Student: The target is the vacuolar protein sorting-associated protein 11 homolog from Acropora digitifera, and the design is an 84-residue minibinder.

Target sequence: MHHFKAGILYLYEKAKLYQQILHYHMEQNEYGHVIDTCKKYGNLDTSLWVQALSYFARRETDCRSQIMEVLSHIDRGNLMSPLLVLQNLAHNSTATLAVVKDYIIHRLQLEDELIASDERYIRQYREESEKMRKEIRELKTRCVDRATVRIEERQPIAGLASDR

Starting binder: SYLKRLRRRRYLKWAEILLQLAKSFSDFGADALDEFAEELEELAEEYSDDDDDFDSESFADELIDLAVDYFEANGSDSFVEALR

Tutor: Every structure and outcome here is a computed prediction, plausible but untested by experiment.

Student: Binder Ile64, in helix 3, rests against target Leu97 and Ile104. Is I64H predicted to mature affinity?

Tutor: No, it is predicted to erode it. His64 touches target Lys101 instead, and binder Leu83 loses its backbone hydrogen bond to Leu97. A polar ring probably suits this hydrophobic patch poorly.

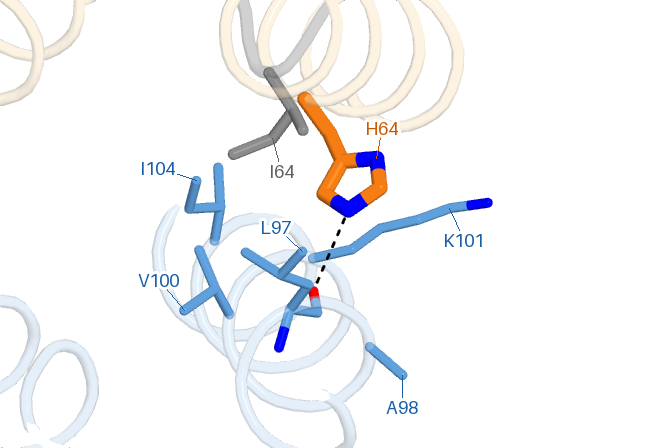
I64H beside target Leu97, Lys101 and Ile104, with the old side chain gray, the new one orange and target residues blue. Here and below, any dashes link polar atoms that lie close in one sampled model; the text goes by what most predictions agree on, which may be fewer bonds.

Student: Binder Tyr2, in helix 1, touches target Ile122. Is predicted binding preserved, improved or reduced after Y2F?

Tutor: Preserved. Phe2 keeps that contact, so the hydroxyl seems dispensable.

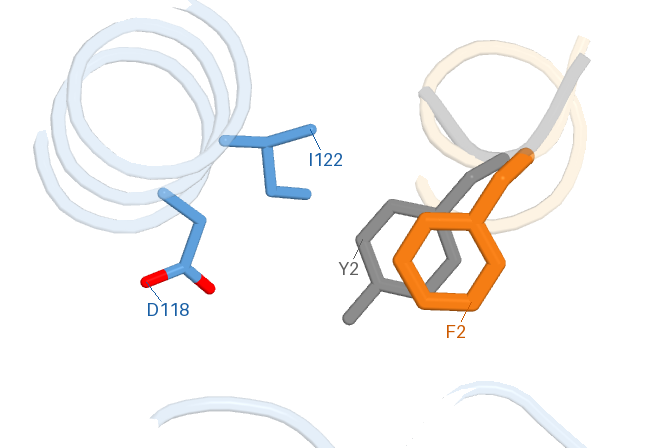
Y2F with target Asp118 and Ile122.

Student: Binder Arg7 lies against target Ile115. How would you rate R7E for affinity?

Tutor: Strongly negative, most likely. The model no longer places the binder reliably. The target helix here carries Glu111 and Asp112, which may repel another negative charge.

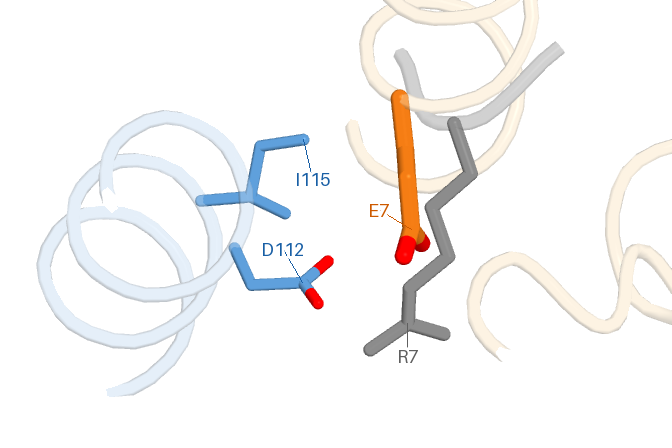
R7E with target Asp112 and Ile115.

Student: Binder Leu6 also touches target Ile115. Is the L6Q mutant expected to retain less affinity than the running best, still our starting design?

Tutor: No, it is expected to hold more, and it becomes the running best. Gln6 still meets Ile115, while binder Arg7 trades that residue for a salt bridge with target Asp112, and binder Tyr2 gains target Asp118 and Glu119. Binder Ile64 loses its contact with target Leu97, and binder Leu83 its hydrogen bond there. The benefit may come from helix 1 settling differently against the acidic residues.

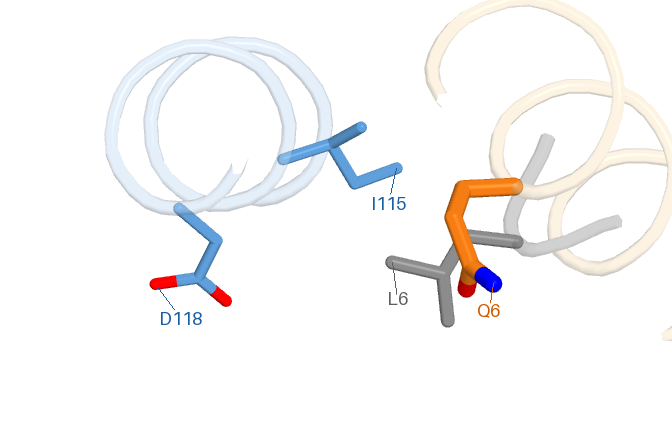
L6Q with target Ile115 and Asp118.

Student: Binder Phe79, in helix 4, contacts target Ala90. How would a binder carrying F79N fare?

Tutor: Likely on par with the running best. Asn79 makes no lasting contact, binder Ile64 loses target Val100, and binder Lys13 nears the like-charged target Arg107. The ring's contact seems to contribute little.

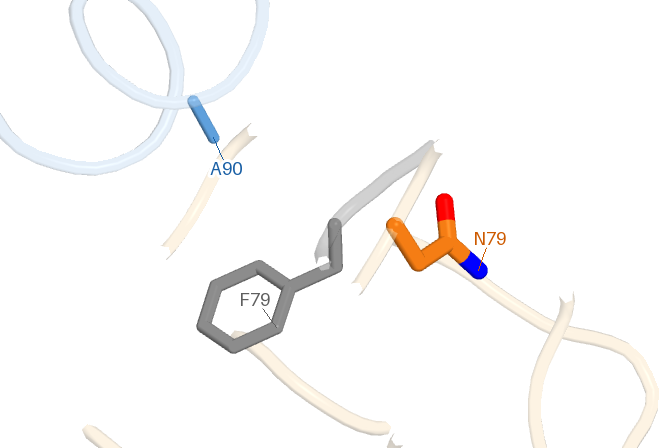
F79N with target Ala90.

Student: Binder Leu83, also in helix 4, only grazes target Val100. Would L83I mature affinity?

Tutor: No, predicted affinity stays flat. Ile83 meets target Leu97, apparently exchanging one modest hydrophobic contact for another.

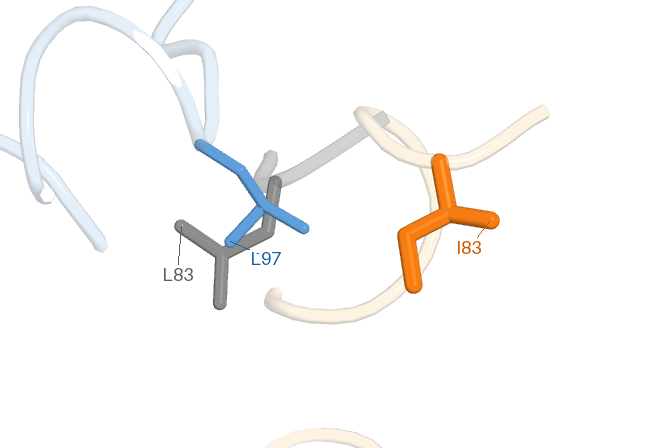
L83I with target Leu97, the old binder overlaid on the new pose.

Student: Binder Arg7 pairs with target Asp112, and binder Ile17 sits against target Pro82 and Leu83. What does R7L+I17H do to predicted binding?

Tutor: It reduces it sharply, leaving no trustworthy pose. Leu7 cannot form the salt bridge, and His17 brings polarity to a nonpolar patch. Either or both could be responsible.

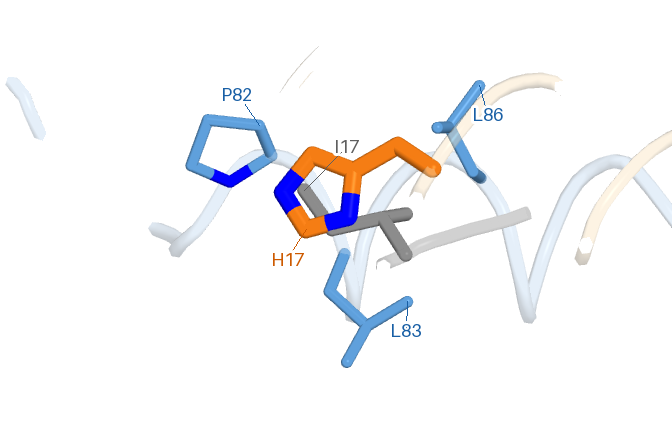
I17H with target Pro82, Leu83 and Leu86.

Student: Binder Ala82 has no stable target contact in the running best. Is A82S positive, negative or null for affinity?

Tutor: Null, most likely. Ser82 touches target Ala90 and hydrogen-bonds to its backbone, and binder Leu83 regains its backbone bond to target Leu97. Such bonds may only repay the cost of displacing water.

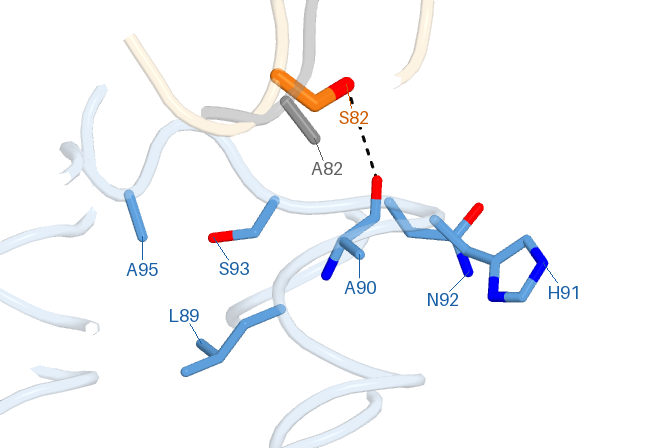
A82S with target Leu89, Ala90 and His91.

Student: Back at binder Leu83, which brushes target Val100, does L83K retain less affinity than the running best?

Tutor: No, about the same is predicted. Lys83 lies against target Leu97, perhaps using its hydrocarbon stem as leucine would. Binder Ser24 gains a hydrogen bond to target His91, while binder Ile64 loses target Val100.

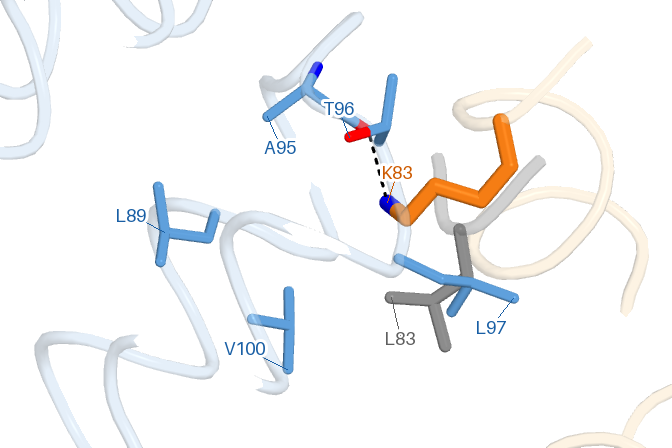
L83K with target Leu97 and Val100.

Student: Binder Phe25, in helix 1, covers target Gln87, Ala90 and His91. How would F25R fare?

Tutor: Likely level with the running best. Arg25 holds none of those contacts, and binder Lys13 approaches target Arg107. This edge of the interface seems forgiving.

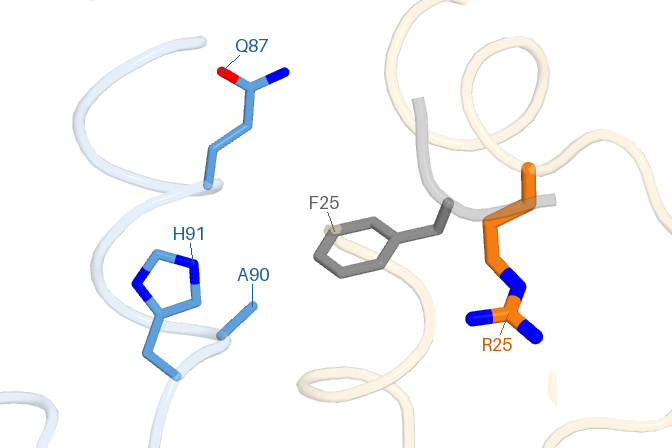
F25R with target Gln87, Ala90 and His91.

Student: Binder Tyr11 has no persistent contact with the target. Would Y11F count as affinity-maturing?

Tutor: No, it erodes predicted affinity. Phe11 makes no steady contact either. Binder Ile64 swaps target Val100 for Leu97, and binder Leu83 recovers its backbone bond to Leu97. These shifts don't explain the loss.

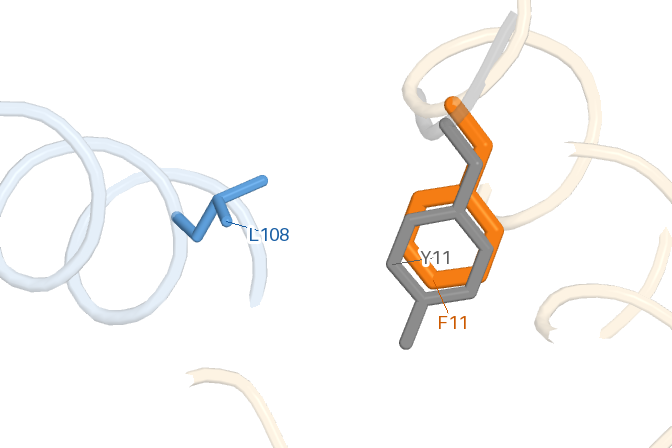
Y11F with target Leu108.

Student: Binder Arg10 touches target Glu111 and Ile115, while binder Glu81 just skims target Ser93. Is binding preserved, improved or reduced with R10M+E81M?

Tutor: Improved, in the prediction, and this mutant becomes the running best. Met10 keeps both contacts and adds target Leu108, Met81 has no lasting partner, and binder Ile64 regains target Leu97. A flexible, nonpolar methionine plausibly fits well between Leu108 and Ile115, but neither change appears alone, so the credit can't be assigned.

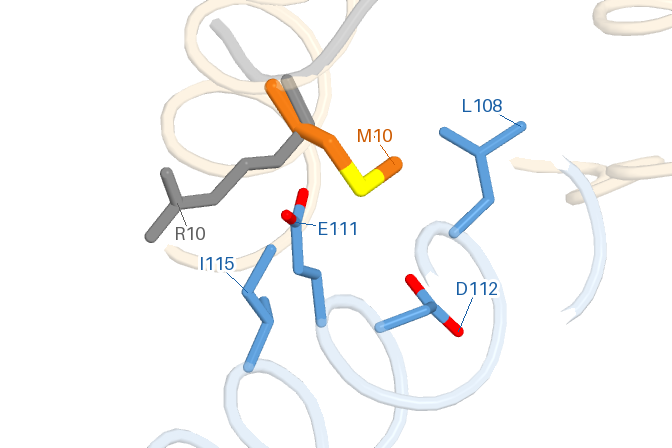
R10M with target Leu108, Glu111 and Ile115.

Student: Binder Glu72, in helix 3, makes no steady target contact. How do you rate E72R for affinity?

Tutor: Positive, most likely, and it carries forward into the running best. Arg72 doesn't engage the target either, though binder Ser24 gains a hydrogen bond to target His91. Reversing a charge on this acidic binder might help indirectly, but the contacts leave the cause unclear.

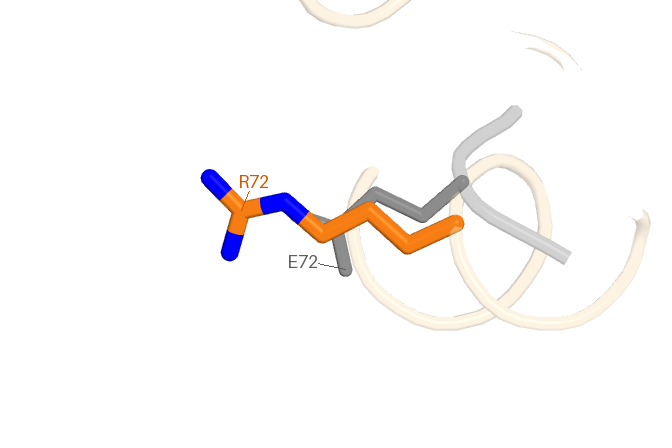
E72R, with no target residue near enough to draw.

Student: Binder Leu83 now touches target Leu97 and Val100 and has its backbone bond to Leu97. Does L83Y retain less affinity?

Tutor: Yes, it is predicted to retain less. Tyr83 loses those contacts, and the bond from binder Ser24 to target His91 goes too. Isoleucine and lysine are tolerated here, albeit in an earlier running best, so the bulky ring may be the trouble.

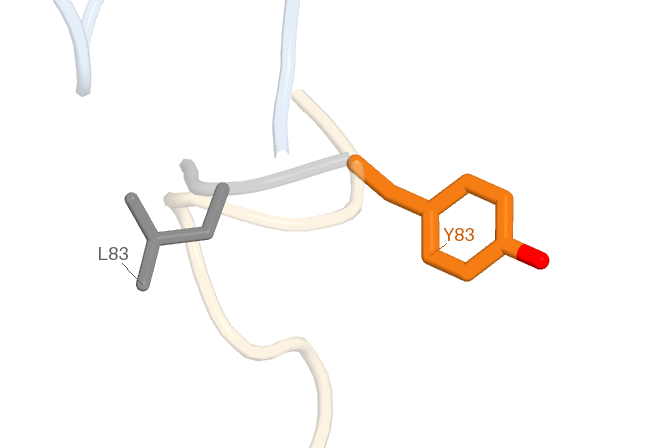
L83Y, with the old binder overlaid on the new pose and no target residue near enough to draw.

Student: Binder Phe71, in helix 3, has no lasting target partner. How would F71S fare?

Tutor: Likely on par with the running best. Ser71 has none either, which presumably explains the indifference.

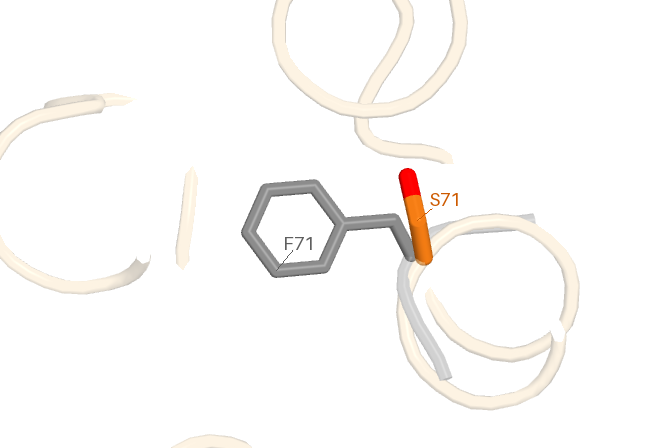
F71S, with no target residue within drawing range.

Student: Binder Ser56, in helix 3, touches target Leu108 and hydrogen-bonds to target Gln109. Would S56Y mature affinity?

Tutor: No, computed affinity stays flat. Tyr56 spreads over target Ile105, Leu108 and Gln109 but gives up the hydrogen bond. Binder Phe54 loses Leu108, and binder Lys13 nears target Arg107, so gains and losses may cancel.

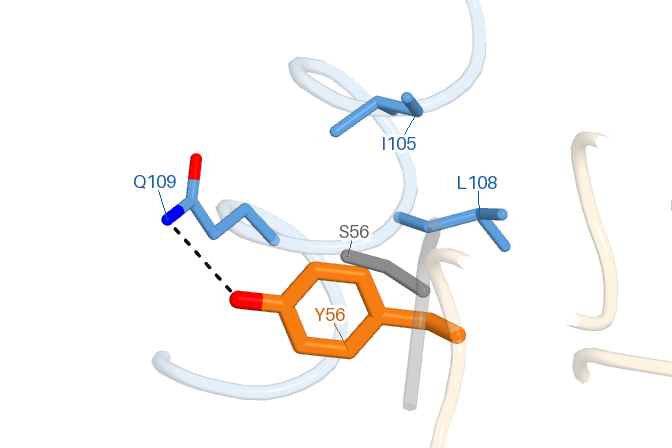
S56Y with target Ile105, Leu108 and Gln109.

Student: Which design is best overall?

Tutor: The one carrying L6Q+R10M+E72R+E81M. It is predicted to bind far better than the start, with a confidently modelled interface.

Its sequence: SYLKRQRRRMYLKWAEILLQLAKSFSDFGADALDEFAEELEELAEEYSDDDDDFDSESFADELIDLAVDYFRANGSDSFVMALR

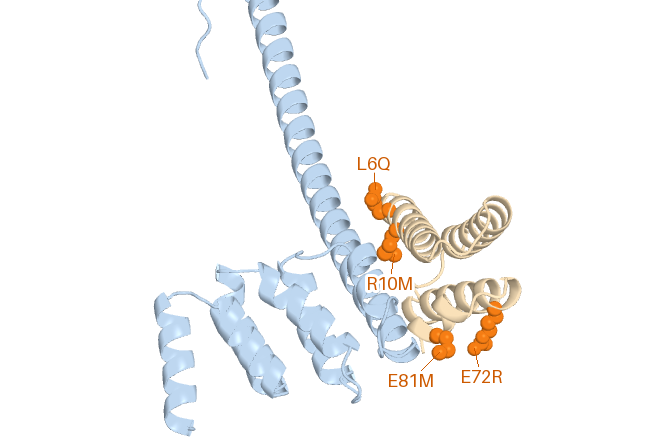
The final complex, target pale blue and binder pale orange, with side chains that differ from the start as orange spheres.

Student: So what does this target want from a binder?

Tutor: The predictions favor nonpolar side chains over its hydrophobic helical surface. Binder Ile64 covers target Leu97, Val100 and Ile104, Met10 meets target Leu108 and Ile115, and Ile17 meets target Pro82 and Leu83. Binder Trp14 spans target Pro82, Ile104, Arg107 and Leu108, though no mutant tests its importance.

Around that core, they favor complementary charges: binder Arg7 with target Asp112, Lys13 with target Glu111, and Asp61 with target Lys101. They also prefer glutamine at binder position 6, a non-aromatic chain at 83 and, for unclear reasons, tyrosine at 11 and arginine at 72. Binder positions 2, 25, 56, 71, 79 and 82 tolerate the changes tried.

The things to avoid, on these predictions, are an acid at binder position 7, histidine at 64, tyrosine at 83, and replacing Arg7 and Ile17 together with leucine and histidine.